Designing a minibinder for a MarR family transcriptional regulator

The starting design is a 68-residue minibinder that lays two helices, joined by a loop, against a mostly helical site on a MarR family transcriptional regulator.

Target sequence: MSDKSAALFALTNSLQPVKRVWRQAATQIFANSGISMSLANLVVIVNRNAQGINQRDLAEEIGMNPGAMVRILDQGTEAEYLERRELSKDRRFKTICILPAGKKLADEIESSANKLRVQLMEDVSVEDIENATRVLRLLEARASNFLQEHIHEKK

Starting binder: SEFHEQTEADFRRWKRDNLRDIATAEARIAASPGSLDAIDAAQELADGREDLGMTFFNYAAYKKYFVN

This is the structural model for those sequences.
């Protein structure tokens, strides 16, 4: 077994645990605010789409069951974080837009997440962080290319 | 070797954490069905099941390709 093969195996196998624990840490930030992770995440995503985002695109970005998302949207609307707007005469295409209270909440969440990132990685150099990012982007791109070349093959 | 000992320790830890996360999510869903917390827990349950499956898959690959 080569040293490079062992290092690559460790790298790819660490991706799921890191994603899981980071998500759980972010959930603790939201728990301190007293709202659910699903609502907090939805408000953040709507805020990033200041022009508005339709429900289908929102469900796809969050990766949430459409029925469950409707329930979360109702809570966000009731709390006045979000509103549904009809930006065209077609009533079937409603757009979800951020409200001032939702923007404030989203900004606080993003600020807390930034503080946590800095705290966790305080003793790690910018160079190491940038190198890790570069390697992860290469892996993503090359794995995506592999999938593109093999999606329609029998495997 | 140190690589193999660390790898076995990692997989033991990951499996334990995956199972705990699944059990915790199941308990939250049972405690307040239909609540917003149950919606959050349902997502965590789905994530935990996927992670556990990947942990088993990767451990089998480790045993097959790195332990011979």
């Amino acid at each position: 077994m080569s040293d490079k093969s062992a290092a690559l195996f460790a790298l790819t196998n660490s991706l799921q645990p890191v994603k899981r624990v980071w998500r759980q840490a972010a959930t603790q930030i939201f728990a301190n605010s007293g709202i659910s992770m699903s609502l907090a995440n939805l408000v953040v995503i709507v805020n990033r789409n200041a022009q508005g985002i339709n429900q289908r695109d929102l469900a796809e970005e969050i990766g949430m069951n459409p029925g469950a998302m409707v329930r979360i949207l109702d809570q966000g609307t009731e709390a006045e974080y979000l509103e549904r707007r009809e930006l065209s005469k077609d009533r079937r295409f409603k757009t979800i837009c951020i409200l001032p209270a939702g923007k404030k909440l989203a900004d606080e969440i993003e600020s807390s997440a930034n503080k946590l990132r800095v705290q966790l990685m305080e003793d790690v150099s910018v160079e190491d962080i940038e190198n890790a990012t570069r390697v992860l982007r290469l892996l993503e791109a090359r794995a995506s290319n592999f999938l593109q070349e093999h999606i329609h093959e029998k495997k | 070797s140190e690589f193999h000992e660390q790898t076995e320790a990692d997989f033991r830890r990951w499996k334990r954490d995956n199972l705990r996360d699944i059990a915790t999510a199941e308990a939250r869903i049972a405690a307040s069905p239909g609540s917003l917390d149950a919606i959050d827990a349902a997502q965590e349950l789905a994530d935990g099941r996927e992670d556990l499956g990947m942990t088993f898959f990767n451990y089998a690959a480790y045993k097959k390709y790195f332990v011979n």

The binder's first helix sets W14 against target N13 and P17, while D17 and D21 form salt bridges with target R20. Its second helix runs from L36 and I39, near target R71, I72 and Q75, to Y62 and F66 on target F9.

All structures and binding outcomes here are computed predictions, not laboratory measurements. Each candidate makes replacements in the baseline, the best binder so far, which changes only when a candidate beats it.

Problem: With N to I at position 58, is the predicted complex more or less stable?

Solution: Less stable. N58, on the second helix, hydrogen bonds to target N13. Isoleucine still touches N13 and reaches target F9, but cannot make that bond, which probably matters more than the added packing.

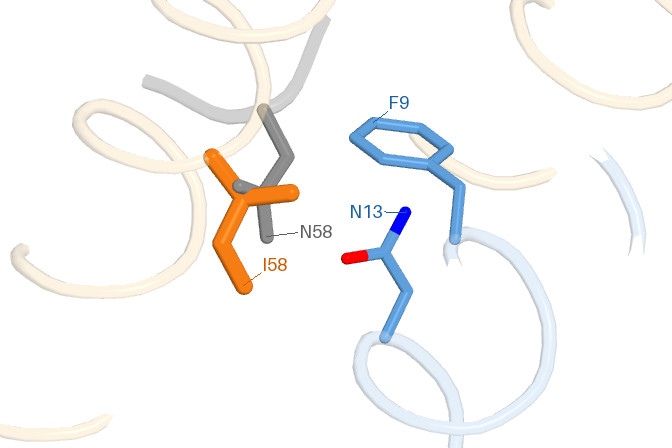
N to I at position 58 beside target F9 and N13, with the old side chain gray, the new one orange and target residues blue. The close-ups each come from a single predicted structure, whose polar contacts are dashed; the text goes by what most predictions agree on, which may be fewer bonds.

Problem: Does I to T at position 39 weaken or strengthen the predicted association?

Solution: It weakens it. I39, early in the second helix, rests against target R71 and I72. The candidate cannot be placed reliably, so we can only suspect that the smaller, more polar threonine covers this patch poorly.

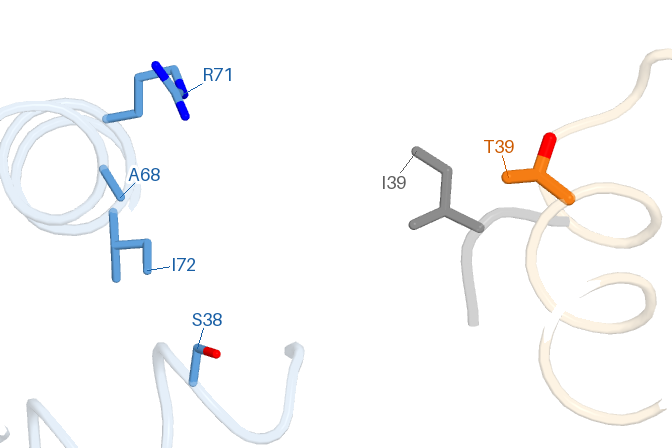
I to T at position 39, with target S38, A68, R71 and I72.

Problem: After D to F at position 47 and A to V at position 61, does predicted binding go down?

Solution: No, it goes up, and this becomes the baseline. On the second helix, F47 trades a salt bridge with target R23 for packing against it, while V61 reaches target F9, where alanine had no steady contact. Aromatic rings suit arginine, and valine suits phenylalanine, but we cannot divide the credit.

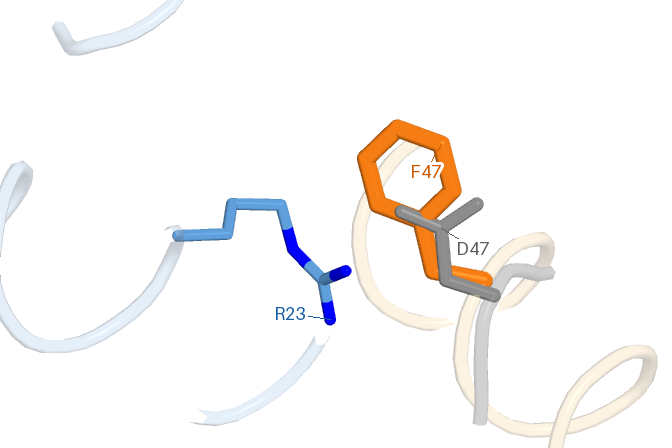
D to F at position 47, with target R23.

Problem: Would G to P at position 34 with F to Y at position 66 make the modelled complex more or less stable?

Solution: Much less stable, with no trustworthy pose. In the baseline, the loop backbone at G34 hydrogen bonds to target R71, and F66 nestles against target M1, S5, A6 and F9. Proline restricts a backbone and tyrosine adds a polar hydroxyl; either could be responsible.

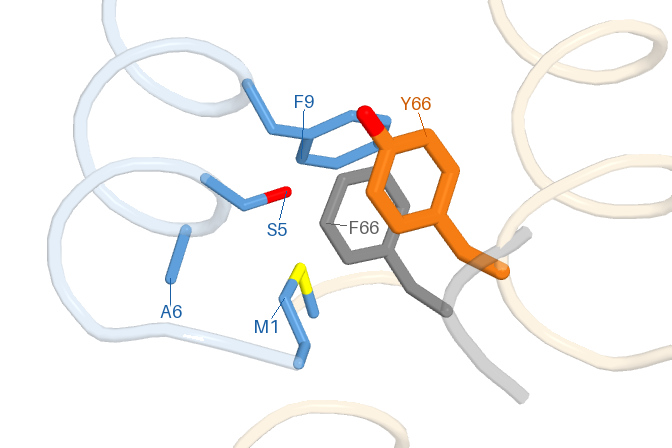
F to Y at position 66, with target M1, S5, A6 and F9.

Problem: Is the computed association weaker or stronger with Q to L at position 43?

Solution: Far weaker. Q43, on the second helix, hydrogen bonds to target S38, which leucine cannot do. Losing that polar link is a plausible cause, though the candidate's position is too uncertain to inspect.

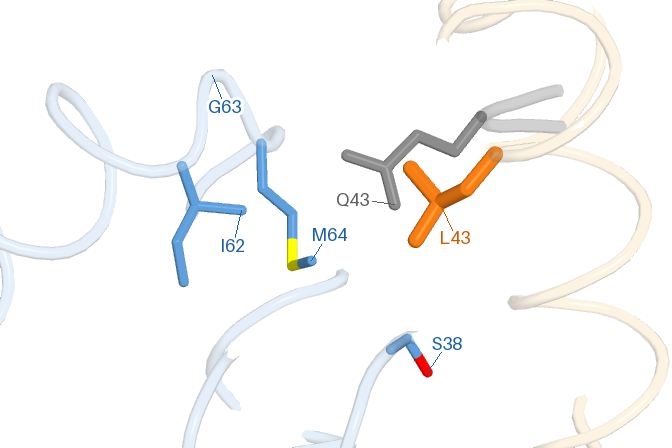
Q to L at position 43, with target S38, I62, G63 and M64.

Problem: Does expected binding fall after L to I at position 36?

Solution: No, it stays about level, so we keep leucine. At the start of the second helix, L36 leans on target Q75. Isoleucine also touches target R71 and I72, but touching more residues brings no clear benefit.

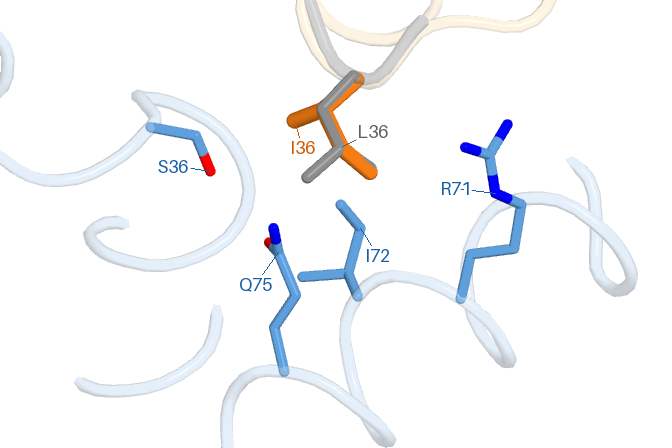
L to I at position 36, with target S36, R71, I72 and Q75.

Problem: With W to Y at position 14, does predicted stability rise or fall?

Solution: It rises, and Y14 joins the baseline. The smaller ring keeps target P17 but gives up target N13, against which binder F11 now packs and binder N58 no longer does. Tyrosine may fit better, although the contacts do not establish why.

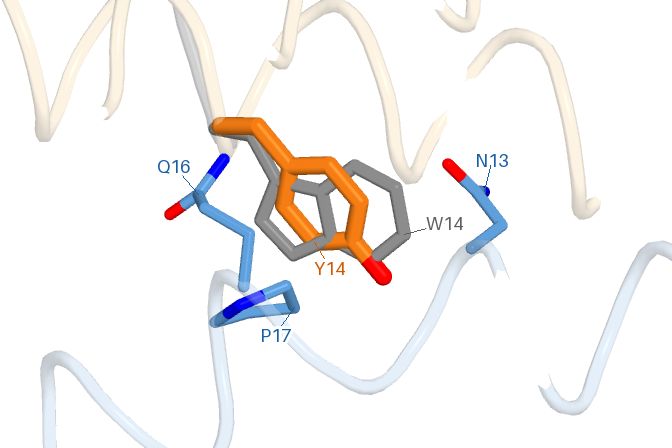
W to Y at position 14, with target N13, Q16 and P17.

Problem: Does F to L at position 3 weaken or strengthen the modelled association?

Solution: It weakens it. F3, near the start of the first helix, lies against target M1 and A6, whereas leucine finds no steady partner. Binder F11 and F66 also lose contact with target F9 and S5, respectively, suggesting that the ring steadies this end.

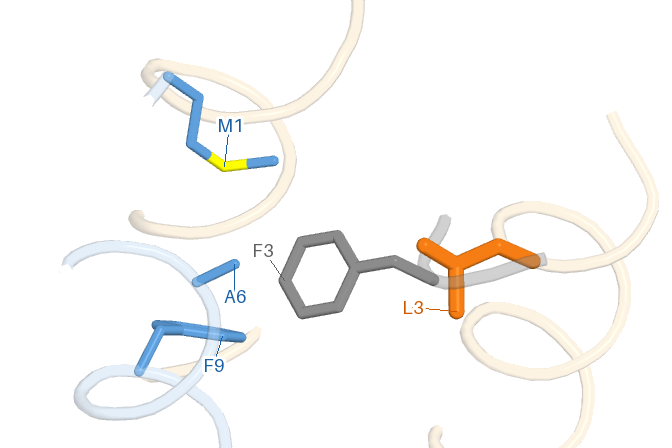
F to L at position 3, with target M1, A6 and F9.

Problem: After D to N at position 21, does computed binding go down?

Solution: Yes. Asparagine keeps the hydrogen bond to target Q24 but loses the salt bridge to target R20, and binder D17 stops packing against that arginine. Since the shape hardly changes, charge is the likely explanation.

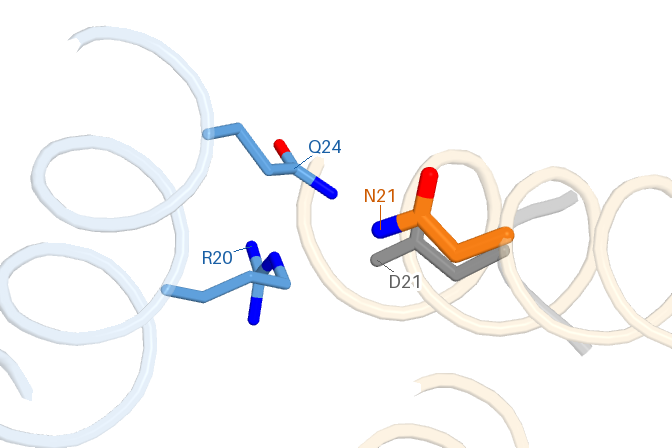
D to N at position 21, with target R20 and Q24.

Problem: Would D to N at position 17 with M to W at position 54 leave the predicted complex more or less stable?

Solution: About equally stable, so the baseline stands. N17 still touches target R20 but has no salt bridge. On the second helix, W54 lies against target Q16 as methionine did. Both replacements may be harmless, or their effects may cancel.

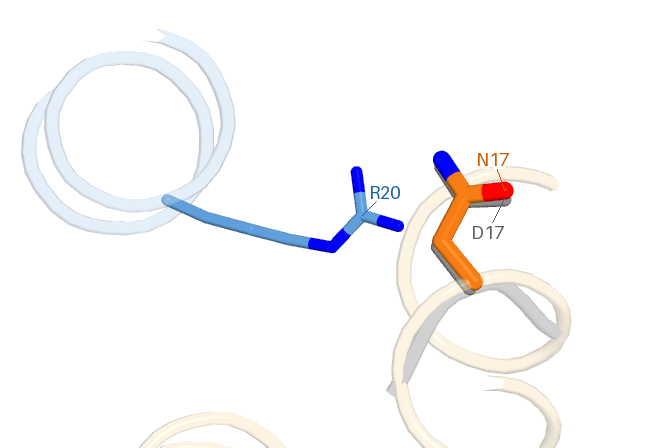
D to N at position 17, with target R20.

Problem: Does L to D at position 36 weaken or strengthen the expected association?

Solution: It weakens it. Aspartate swaps packing on target Q75 for a hydrogen bond to it. Since isoleucine is tolerated, this spot seems to prefer a nonpolar side chain to a charge that is costly to remove from water.

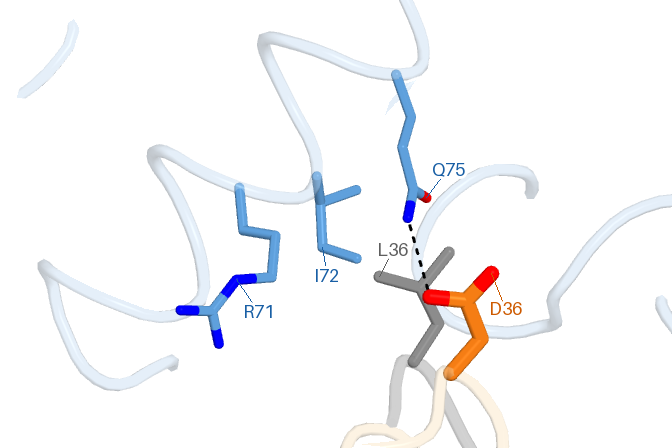
L to D at position 36, with target R71, I72 and Q75.

Problem: Does predicted binding drop with F to L at position 3 plus D to P at position 21?

Solution: Yes, sharply, and no dependable pose emerges. L3 is already unfavorable alone. Proline probably adds to the damage, since it cannot keep aspartate's bonds to target R20 and Q24 and tends to disrupt helices.

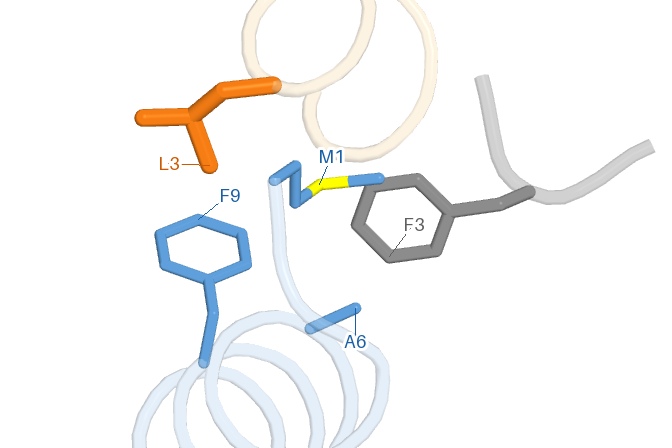
F to L at position 3, with the candidate laid onto the baseline's pose beside target M1, A6 and F9.

Problem: With Y to V at position 14, is the modelled complex more or less stable?

Solution: Less stable. Valine still meets target P17, but binder V61 loses target F9. A small, branched side chain may support the interface less well than a ring against proline.

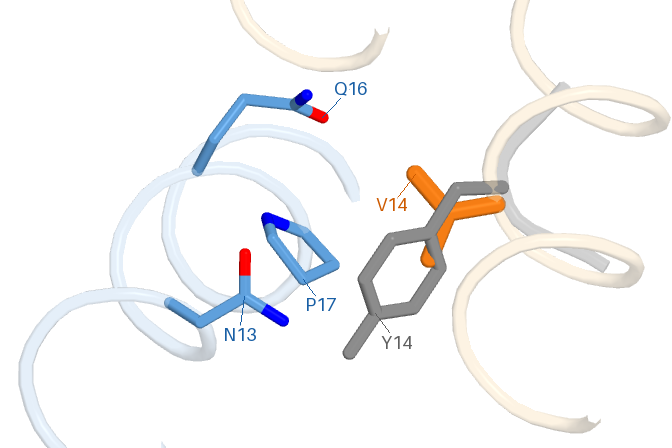
Y to V at position 14, with target N13, Q16 and P17.

Problem: Do D to N at position 40 and Q to Y at position 43 weaken or strengthen the computed association?

Solution: They weaken it greatly. D40, on the second helix, hydrogen bonds to target S38 and the backbone of target M37 and S38; N40 only grazes this region. Y43 gives up glutamine's current bond to the target I62 backbone, instead packing on target M37 and S38 and bonding to target N41. Binder L36 and I39 also lose contacts, but neither replacement can be singled out.

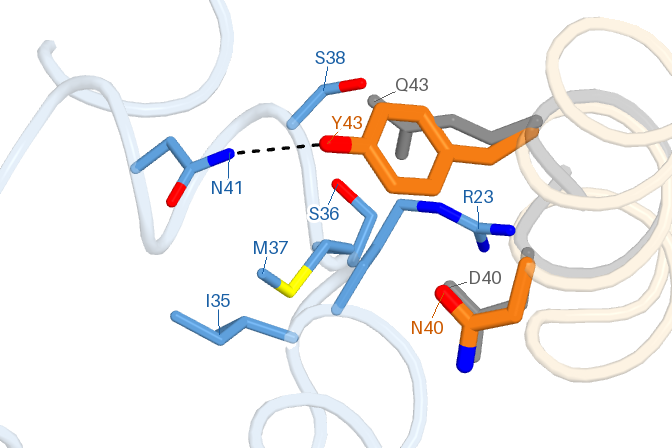
D to N at position 40 and Q to Y at position 43, with the old binder laid onto the new pose beside target R23, I35, S36, M37, S38 and N41.

Problem: After D to Y at position 21, does expected binding go down?

Solution: Yes, by a lot. Tyrosine lies against target R20 and Q24 without aspartate's bonds, and binder D17 loses its own salt bridge to R20. A new hydrogen bond from binder N18 to that arginine apparently cannot compensate.

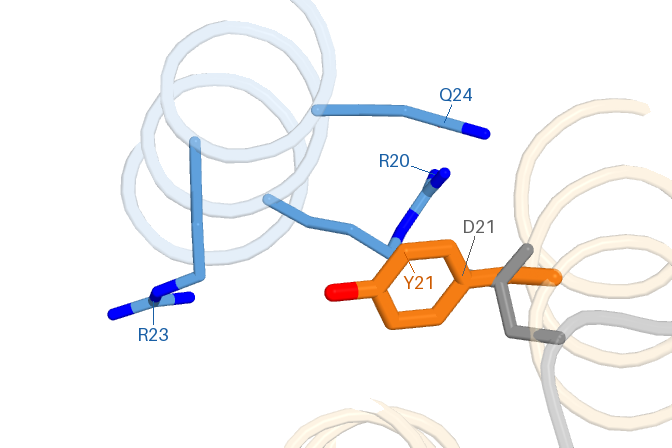
D to Y at position 21, with target R20, R23 and Q24.

Problem: Would Y to I at position 14 raise or lower predicted stability?

Solution: It lowers it. Like valine, isoleucine keeps target P17 while binder V61 loses target F9. Nonpolar contact alone seems insufficient here, which again points toward a ring.

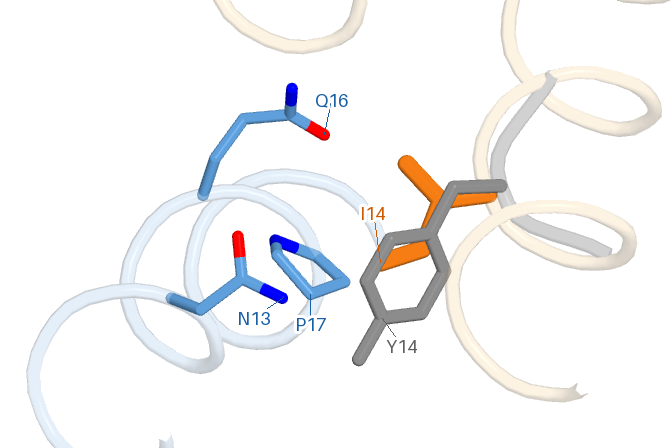
Y to I at position 14, with target N13, Q16 and P17.

Problem: Does T to V at position 7 weaken or strengthen the predicted association?

Solution: It strengthens it, and V7 enters the baseline. On the first helix, threonine only brushes target F9. Valine has a methyl in place of the hydroxyl and packs against the ring, probably a better match. Binder F3 also reaches F9 and binder N58 packs on target N13 again, while binder F11 leaves both.

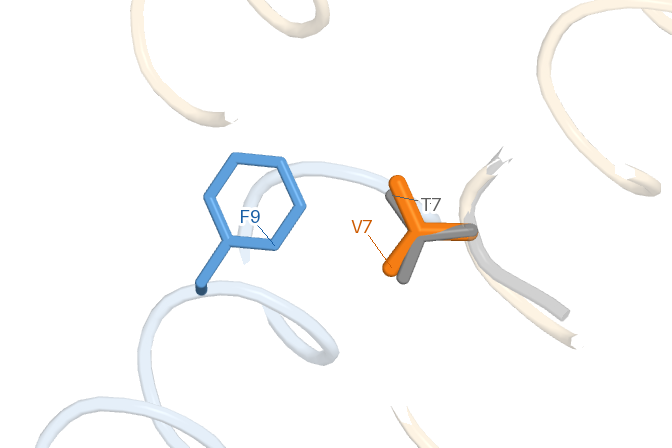
T to V at position 7, with target F9.

This baseline is the best design overall. It carries V7, Y14, F47 and V61, has a confidently modelled interface, and is predicted to bind far better than the start.

Final binder: SEFHEQVEADFRRYKRDNLRDIATAEARIAASPGSLDAIDAAQELAFGREDLGMTFFNYAVYKKYFVN

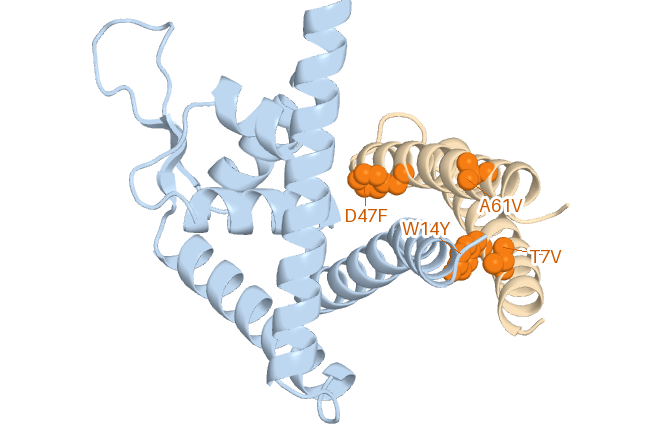
The final complex, with the target pale blue, the binder pale orange and side chains that differ from the start as orange spheres.

What does this target want? The predictions favor a nonpolar cluster of binder F3, V7, V61, Y62 and F66 around target F9, and tyrosine at position 14 against target P17. They favor leucine or isoleucine at position 36 and isoleucine at 39, near target Q75 and R71. F47 against target R23 is favored along with V61, though neither is tested alone.

The favored polar anchors are binder D21 at target R20 and Q24, N58 at target N13, and Q43 and probably D40 around target S38. The predictions argue against removing the charge at 21, trading the hydrogen bonds at 43 or 58 for nonpolar packing, putting aspartate at 36 or threonine at 39, and exchanging the rings at 3 or 14 for aliphatic side chains.